Designing an antibody Fv against ferrous iron transport protein A

The binder covers a surface of ferrous iron transport protein A, from Calditrichota, where a helix lies beside a β-hairpin. Leucine and phenylalanine side chains form a hydrophobic patch between the two, with charged residues around its rim.

Target sequence: METRKRLTELLPGDQAIISKIEFADGETVRLRDLGLNEGIPVRVVRYAPLGDPIEIKFRGFYLSMRKAIARHVLVAESEKAADEVTAL

Starting Fv: VH: QVQLQESGPGLVQPSQSLSITCTVSGFSLKDYAVHWVRQSPGKGLEWLGVIAQYDIILYNAAFISRLSISKDNSKSQVFFKMNSLQTNDTAIYFCVRNLKSVLVLAYWGQGTLVTVSA VL: DVLMTQTPLSLPVSLGDQASISCRSSQTLVPKNGYIGLEWYLQKPGQSPKLLIYKVSNRFSGVPDRFSGSGSGTDFTLKISRVEAADLGVYYCFQNSLSPWTFGGGTKLEIK

Folding the sequences together gives this model.
């Protein structure tokens, strides 16, 4: 299962594991400071009525970010990751 | 010099919405995150959420159903809106700026008391 | 939730004494982005909290060196080597390493 998607390609209710965060320094550092890192399970909660921003849930937080930022977050399919999710 | 000042309604009736404006000076909202924290007799200090650089917003999950944070960089203002207030939401509400590269509650506003009473 | 328990609840001291305040988390705090997010704040009467210590042991700008922080795992300590009248107030620990981010209940430092 080597399917890499951008976070913005997921639909509400989809779950995934963050596989990579590729972006310019400031935005990537900010996401990591907020606890969003590789290996973290996420669920897409919704897109705002105008389609942007995206809201995700992780580690008992809810995080809202613009799709322009979210598109730099790569994810892998979540169905394999029960053991990895439990470690959080 | 860094300053933050909260402006809120003072008194709110149960089931109504709370709106607080945090006006900042001495820094740009594009460069720093602003957190919201409240202090109440029953629950002490509680972290509620943060609006960070690049308009990234993180909410405490306990408040997600009724809390919205936004900002206007050009007005140097951060907005806090919380719906469906109850008496246990009575608290002093603070806006707080972090350090630039570390999410630490470095600079606090004076706080605004919000009383929820019928 | 991560519960942060502070002891003692109240700490009466004389000026010049050493003071030691404990903060214990209900779960091991693990590094986030290369550091443990454990902080100490002082709230003086009628004022907003003020940052003293972050990253367990780093003093914030302008904080005297008589304040020191230490600890790891679940056990963290703030020490004041020589208490001054300006140190009166309530001390809070705060963790932002585990969700949700939580404050301790406070320790009141009182000068006799």
């Amino acid at each position: 299962m080597e399917t890499r998607k951008r976070l913005t390609e997921l639909l509400p209710g989809d779950q995934a594991i963050i596989s990579k965060i590729e972006f310019a320094d400031g935005e990537t550092v900010r996401l990591r400071d907020l606890g969003l890192n590789e290996g973290i399970p996420v669920r897409v909660v919704r897109y705002a009525p105008l389609g942007d921003p995206i809201e995700i849930k992780f580690r008992g937080f809810y995080l809202s970010m613009r799709k322009a930022i979210a598109r730099h977050v790569l994810v892998a399919e979540s169905e394999k990751a029960a053991d990895e999710v439990t470690a959080l | 010099q860094v300053q933050l000042q909260e402006s809120g309604p003072g008194l709110v009736q149960p089931s109504q919405s709370l709106s607080i404006t945090c006006t900042v000076s001495g820094f740009s909202l594009k460069d720093y995150a602003v957190h919201w924290v409240r202090q109440s007799p029953g629950k002490g200090l509680e972290w509620l959420g943060v609006i960070a650089q690049y308009d990234i917003i993180l909410y405490n999950a306990a408040f997600i159903s009724r809390l919205s944070i936004s900002k206007d960089n050009s007005k140097s203002q951060v907005f806090f809106k919380m719906n469906s207030l109850q008496t246990n939401d009575t608290a002093i509400y603070f806006c707080v700026r972090n350090l630039k590269s570390v999410l630490v509650l470095a600079y606090w506003g004076q706080g605004t008391l919000v009383t929820v009473s019928a | 939730d991560v519960l942060m328990t502070q002891t003692p609840l109240s700490l009466p001291v004389s000026l010049g004494d050493q003071a030691s305040i404990s903060c214990r988390s209900s779960q091991t705090l693990v590094p986030k982005n290369g550091y443990i997010g454990l902080e100490w704040y002082l709230q003086k009467p009628g004022q907003s909290p003020k940052l003293l210590i972050y990253k367990v042991s780093n003093r914030f700008s302008g904080v005297p060196d008589r304040f020191s922080g230490s600890g790891s795992g679940t056990d963290f300590t703030l020490k004041i080597s020589r208490v001054e009248a300006a140190d009166l107030g309530v001390y809070y620990c705060f963790q932002n390493s585990l969700s949700p981010w939580t404050f301790g209940g406070g320790t009141k430092l009182e000068i006799k």

All structures here are predicted, and every verdict on binding is computed from their interfaces rather than measured. Binder residues carry H: for the heavy chain or L: for the light chain, and target residues have no prefix. Numbering runs sequentially along each chain and follows no antibody scheme.

1. The mutation H:I57→D changes a CDR-H2 residue whose backbone hydrogen-bonds to the backbone of S64. The mutant comes out far behind the starting design in the prediction, and no reliable complex emerges. Aspartate has the same backbone groups, but it favors strand geometry much less than isoleucine, which may undermine the pairing.

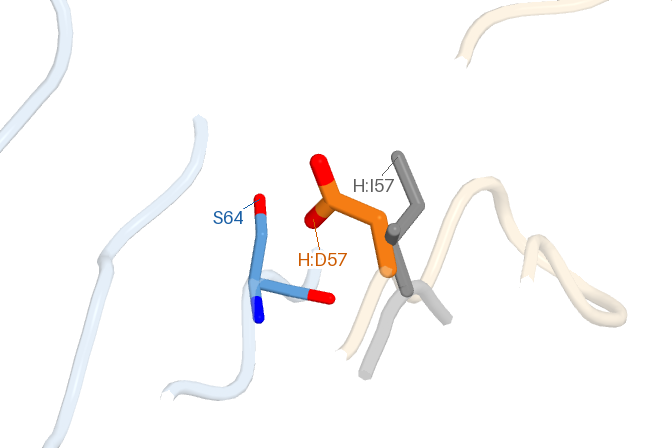
H:I57→D near S64, with the mutant laid onto the earlier pose; in close-ups the old side chain is gray, the new one orange and target residues blue. Dashes in these pictures mark polar contacts in a single prediction; only those that persist from model to model count as bonds in the text.

2. In the same loop, H:L58→N replaces a leucine that lies against L34, F58, F61 and L63. This is predicted to be very harmful. The Fv can no longer be placed with confidence, plausibly because a polar amide is a poor partner for these nonpolar side chains.

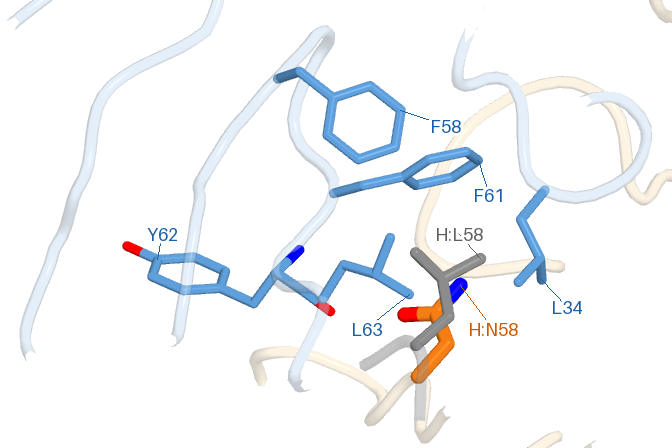
H:L58→N with L34, F58, F61, Y62 and L63.

3. This mutant combines H:S101→A with L:S99→Y. The heavy-chain serine only grazes R30 and D33, while the light-chain serine rests on R59 and F61 and hydrogen-bonds to the R59 backbone. The pair falls far behind in the prediction, leaving the binding mode uncertain. Crowding of the hairpin turn by tyrosine is a reasonable suspicion, although neither mutation is tested alone.

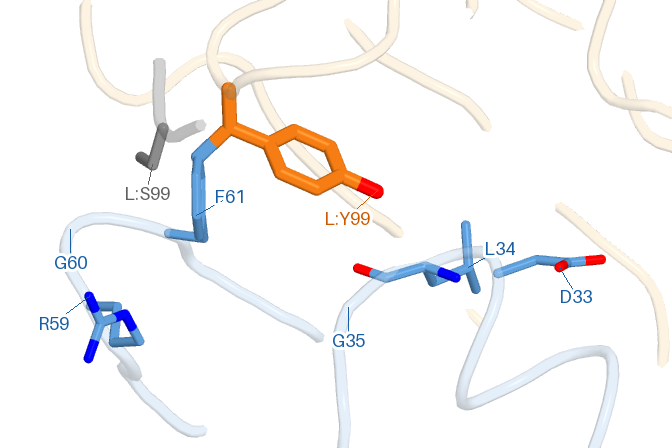
L:S99→Y with D33, L34, G35, R59, G60 and F61.

4. H:L58→Y alters the leucine on the hydrophobic patch, and L:P100→V alters a CDR-L3 proline that brushes F61. Together they are predicted to be very harmful, and they yield no dependable pose. Tyrosine may be too large and polar for the leucine's place, but the valine could share the blame.

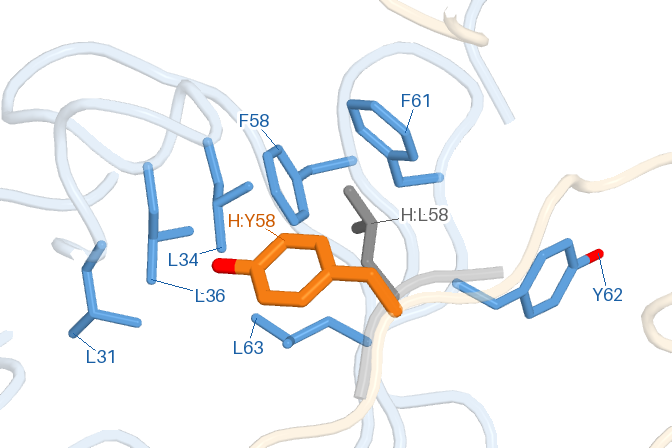
H:L58→Y with L31, L34, L36, F58, F61, Y62 and L63.

5. H:L58→G, at the same leucine, comes with L:K32→Y, at a CDR-L1 lysine that hydrogen-bonds to the D33 backbone. The mutant comes out behind in the prediction. Glycine only skims F61, Y62 and L63, and H:I56 loses contact with L63, while the new tyrosine lies against R32, G35 and N37. Uncovering the patch probably costs more than the tyrosine returns.

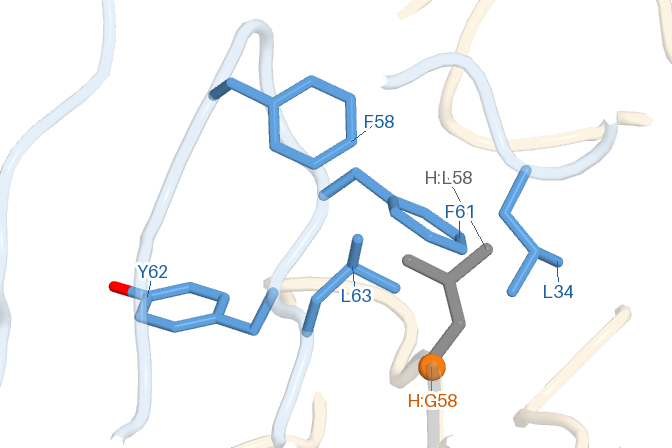
H:L58→G with L34, F58, F61, Y62 and L63.

6. L:L98→G removes a CDR-L3 side chain that has no consistent contact with the target. It is predicted to be helpful, and the mutant replaces the starting Fv as the best design so far. Glycine itself just brushes F61, but neighboring L:S99 gains a hydrogen bond to the G60 backbone. The benefit seems indirect: glycine's conformational freedom may let the loop settle against the hairpin turn.

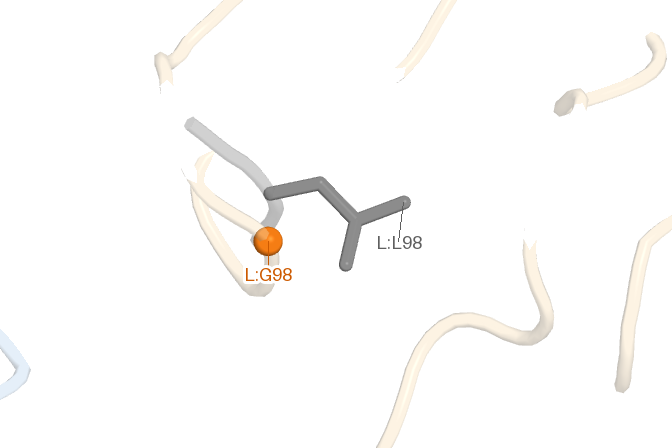
L:L98→G, with no target residue close enough to be drawn.

7. H:Q53→M replaces a glutamine hydrogen-bonded to R30, and L:G98→S replaces the new glycine near F61. In the prediction this mutant lands far behind the best design so far, without a trustworthy pose. Methionine lacks the hydrogen-bonding amide and serine restricts the backbone more than glycine, so either could be responsible.

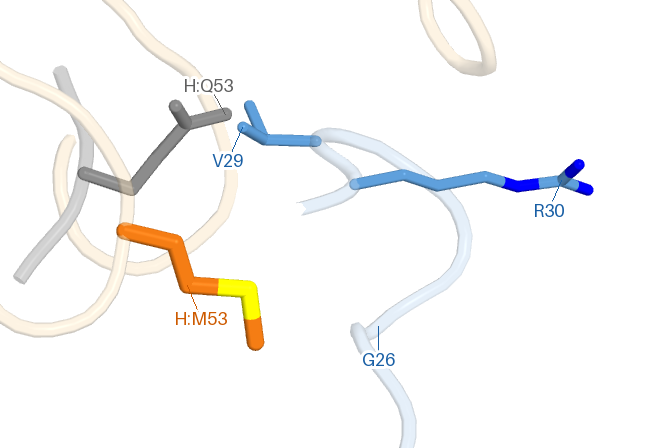
H:Q53→M with G26, V29 and R30.

8. H:L103→I changes a CDR-H3 leucine resting on R30, D33 and L34, while L:K32→R changes the lysine bonded to the D33 backbone. The pair comes out ahead in the prediction, and both join L:G98 in the best design so far. Arginine keeps the hydrogen bond, isoleucine touches D33 and L34 only lightly, and H:Q53 now packs against R30. These contacts do not clearly explain the gain, and neither mutation can be credited separately.

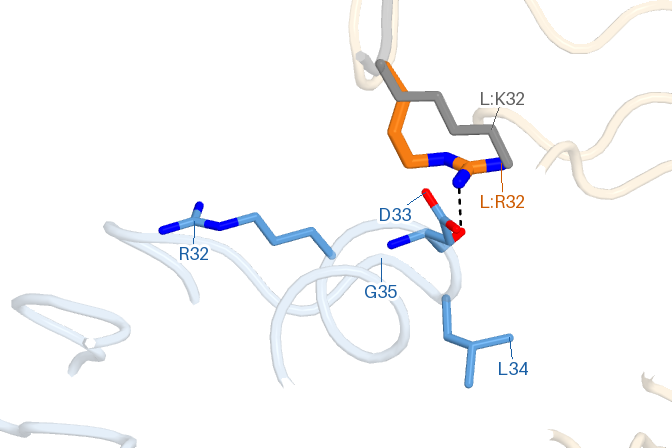
L:K32→R with the target's R32, D33, L34 and G35.

9. L:P31→K exchanges a CDR-L1 proline that makes no lasting target contact. The change is predicted to be very harmful. Lysine finds no steady partner either, and both L:R32 and L:N33 lose their hydrogen bonds to D33. H:Q53 also stops packing against R30, although H:Y54 reaches I69. The proline probably shapes the loop so that its neighbors face D33.

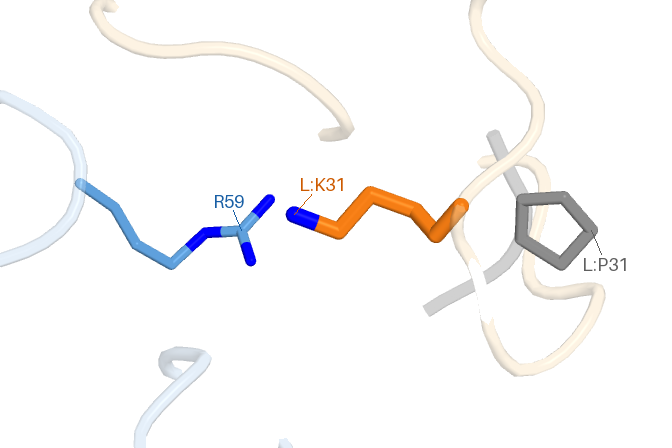
L:P31→K near R59, with the old binder laid onto the new pose.

10. H:Y59→M alters a residue paired backbone to backbone with Y62, and L:P100→M alters the proline that grazes G60 and F61. The combination is predicted to be harmless but brings no clear gain, so it is not kept. The backbone bond survives, and L:M100 packs against F61. H:Q53 shifts its packing from R30 to T28, and H:Y54 trades G26 and E27 for F23 and I69. Gains and losses may simply cancel.

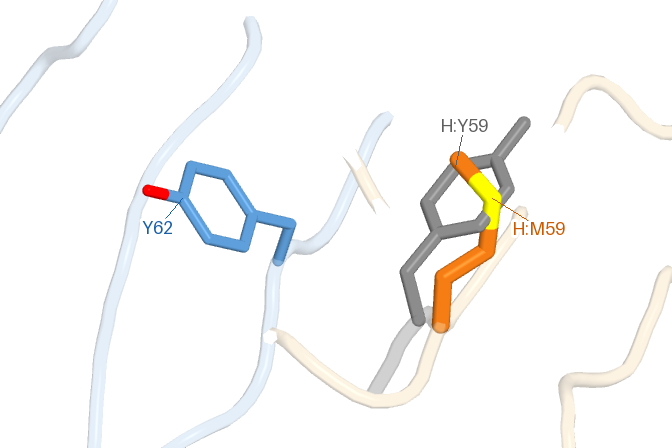
H:Y59→M beside Y62.

11. H:D55→V substitutes the CDR-H2 aspartate that forms a salt bridge with R66. The mutant comes out far behind in the prediction, and its position on the target is unresolved. Valine offers arginine neither a charge nor a side-chain hydrogen bond, which suggests that this ion pair helps anchor the loop.

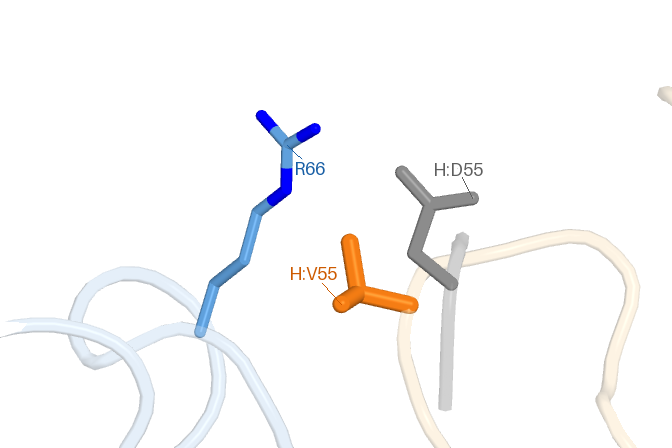
H:D55→V near R66, with the mutant laid onto the earlier pose.

12. H:I56→V shortens an isoleucine that contacts R30, L31, L34, L63 and I69, and H:Y59→A shortens the residue paired with Y62. Together they are predicted to be harmful. Alanine keeps the backbone bond, while valine holds L31 and L63 and adds M65 but gives up R30, L34 and I69. Nearby, H:Q53 moves from R30 to T28, H:Y54 moves from G26 to I69, and H:I103 meets V29. Looser packing on the helix is a likely cause, though the missing tyrosine ring may also matter.

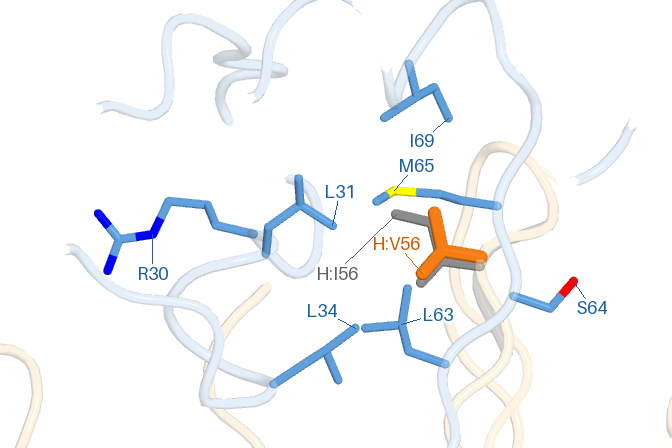
H:I56→V with R30, L31, L34, L63, S64, M65 and I69.

13. H:I57→W returns to the residue whose backbone pairs with S64. The prediction puts this mutant far behind. Tryptophan preserves that bond and spreads over E55, Y62, L63 and S64, yet H:I56 loses L63. Since aspartate also fares badly here, the position may need a compact, β-branched side chain that supports the strand without disturbing its neighbors.

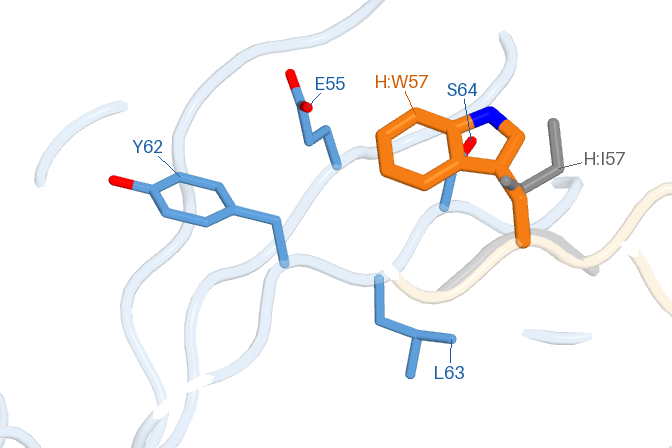
H:I57→W with E55, Y62, L63 and S64.

14. L:G98→P changes the glycine that lightly touches F61. It is predicted to be very harmful. Proline has no stable target contact, the bond from L:S99 to G60 disappears, and H:I56 leaves L63, although L:R32 gains packing against D33. Together with the leucine and serine results, this hints that the loop prefers a backbone shape most accessible to glycine.

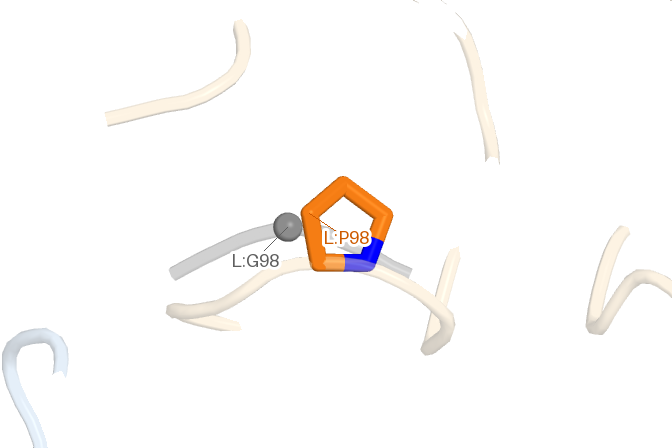
L:G98→P, with no target residue near enough to be drawn.

15. H:I56→F puts an aromatic ring in place of the isoleucine among R30, L31, L34, L63 and I69. This mutant comes out far behind in the prediction. Phenylalanine retains all those partners and adds E27 and M65, while H:Q53 loses its packing against R30. A longer list of contacts need not mean a better fit, and the ring probably crowds a space suited to isoleucine.

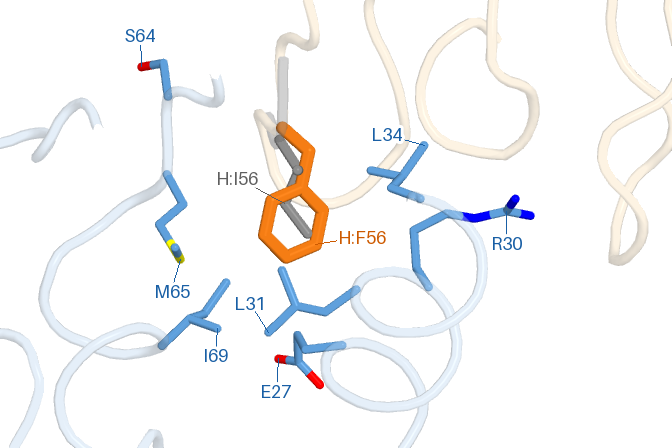
H:I56→F with E27, R30, L31, L34, S64, M65 and I69.

16. L:P100→L replaces the proline in glancing contact with G60 and F61. The mutation is predicted to be helpful and enters the best design so far. Leucine packs against F61, and L:S99 now uses its own backbone to bond to the G60 backbone. L:S99 gives up F61, and H:I56 gives up L63. Better cover of F61 together with the backbone pairing probably explains the gain; the methionine in mutant 10, tested alongside another mutation, reaches F61 without creating that pairing.

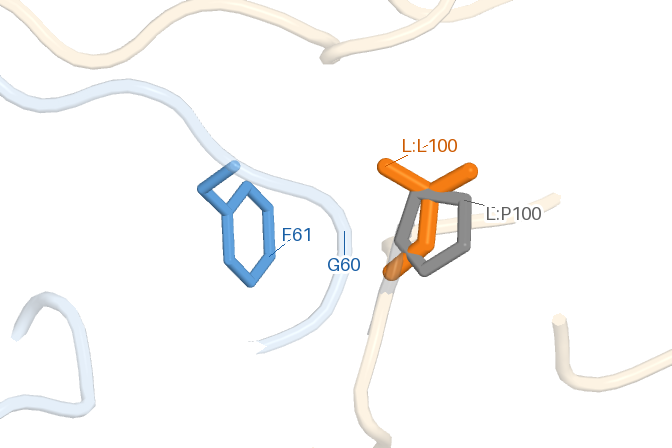
L:P100→L with G60 and F61.

17. H:L58→F exchanges the leucine lying on L34, F58, F61 and L63. The result is far behind in the prediction. Phenylalanine touches the same residues and H:I103 gains L34, but L:L100 loses F61 and the backbone pairing of L:S99 with G60 breaks. The larger ring seems to displace CDR-L3. Given the asparagine, tyrosine and glycine mutants, both size and hydrophobicity appear to count here.

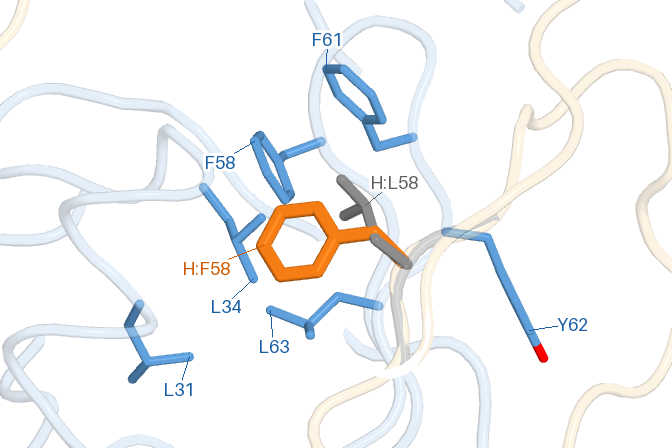
H:L58→F with the target's L31, L34, F58, F61, Y62 and L63.

18. H:Y54→Q changes a tyrosine lying along G26, E27 and R30, and L:N33→S changes an asparagine hydrogen-bonded to D33. The pair is predicted to be harmful and is not kept. Serine still bonds to D33, and L:R32 gains a salt bridge there, but glutamine contacts I69 in place of the tyrosine's partners. Packing is also lost between H:Q53 and R30, H:I56 and L31, and H:Y59 and Y62. Removing the ring may loosen CDR-H2, though the two mutations' effects cannot be separated.

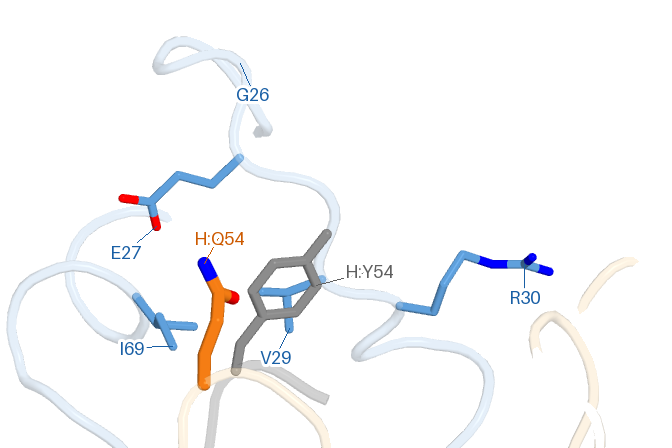
H:Y54→Q with G26, E27, V29, R30 and I69.

The best design overall is mutant 16, which carries H:L103→I, L:K32→R, L:L98→G and L:P100→L. It comes out far ahead of the starting Fv in the prediction, and its interface is modelled with confidence.

Final Fv: VH: QVQLQESGPGLVQPSQSLSITCTVSGFSLKDYAVHWVRQSPGKGLEWLGVIAQYDIILYNAAFISRLSISKDNSKSQVFFKMNSLQTNDTAIYFCVRNLKSVIVLAYWGQGTLVTVSA VL: DVLMTQTPLSLPVSLGDQASISCRSSQTLVPRNGYIGLEWYLQKPGQSPKLLIYKVSNRFSGVPDRFSGSGSGTDFTLKISRVEAADLGVYYCFQNSGSLWTFGGGTKLEIK

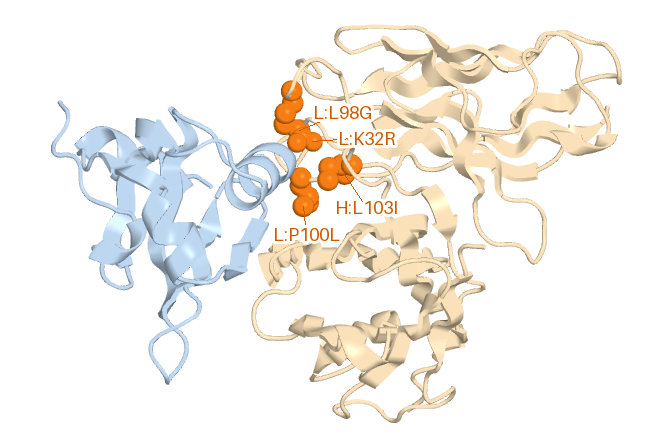
The whole final complex, with the target pale blue, the binder pale orange and the side chains that differ from the start as orange spheres.

Against this target, the predictions favor a closely fitted aliphatic core in CDR-H2: H:I56 against R30, L31, L34 and I69, and H:L58 on L34, F58, F61 and L63. Alongside it, H:I57, H:Y59 and H:A61 pair their backbones with S64, Y62 and G60. Isoleucine is preferred at H:57, whereas H:59 keeps its backbone bond with other side chains. At the rim, the favored designs have an acidic H:D55 facing R66, H:Q53 and the aromatic H:Y54 along the helix, and hydrogen-bond donors at L:32 and L:33 facing D33.

The predictions also favor surrounding F61 with hydrophobic side chains from H:W47, L:L100 and L:W101, while keeping the small L:S99 at the hairpin turn. Glycine at L:98 and proline at L:31 are preferred despite having little or no target contact, probably because they set loop shape. What the predictions disfavor is replacing those two residues, removing the charge at H:55, making the core smaller or polar, and putting aromatic rings at H:56, H:57 or H:58, even where a ring touches more of the target.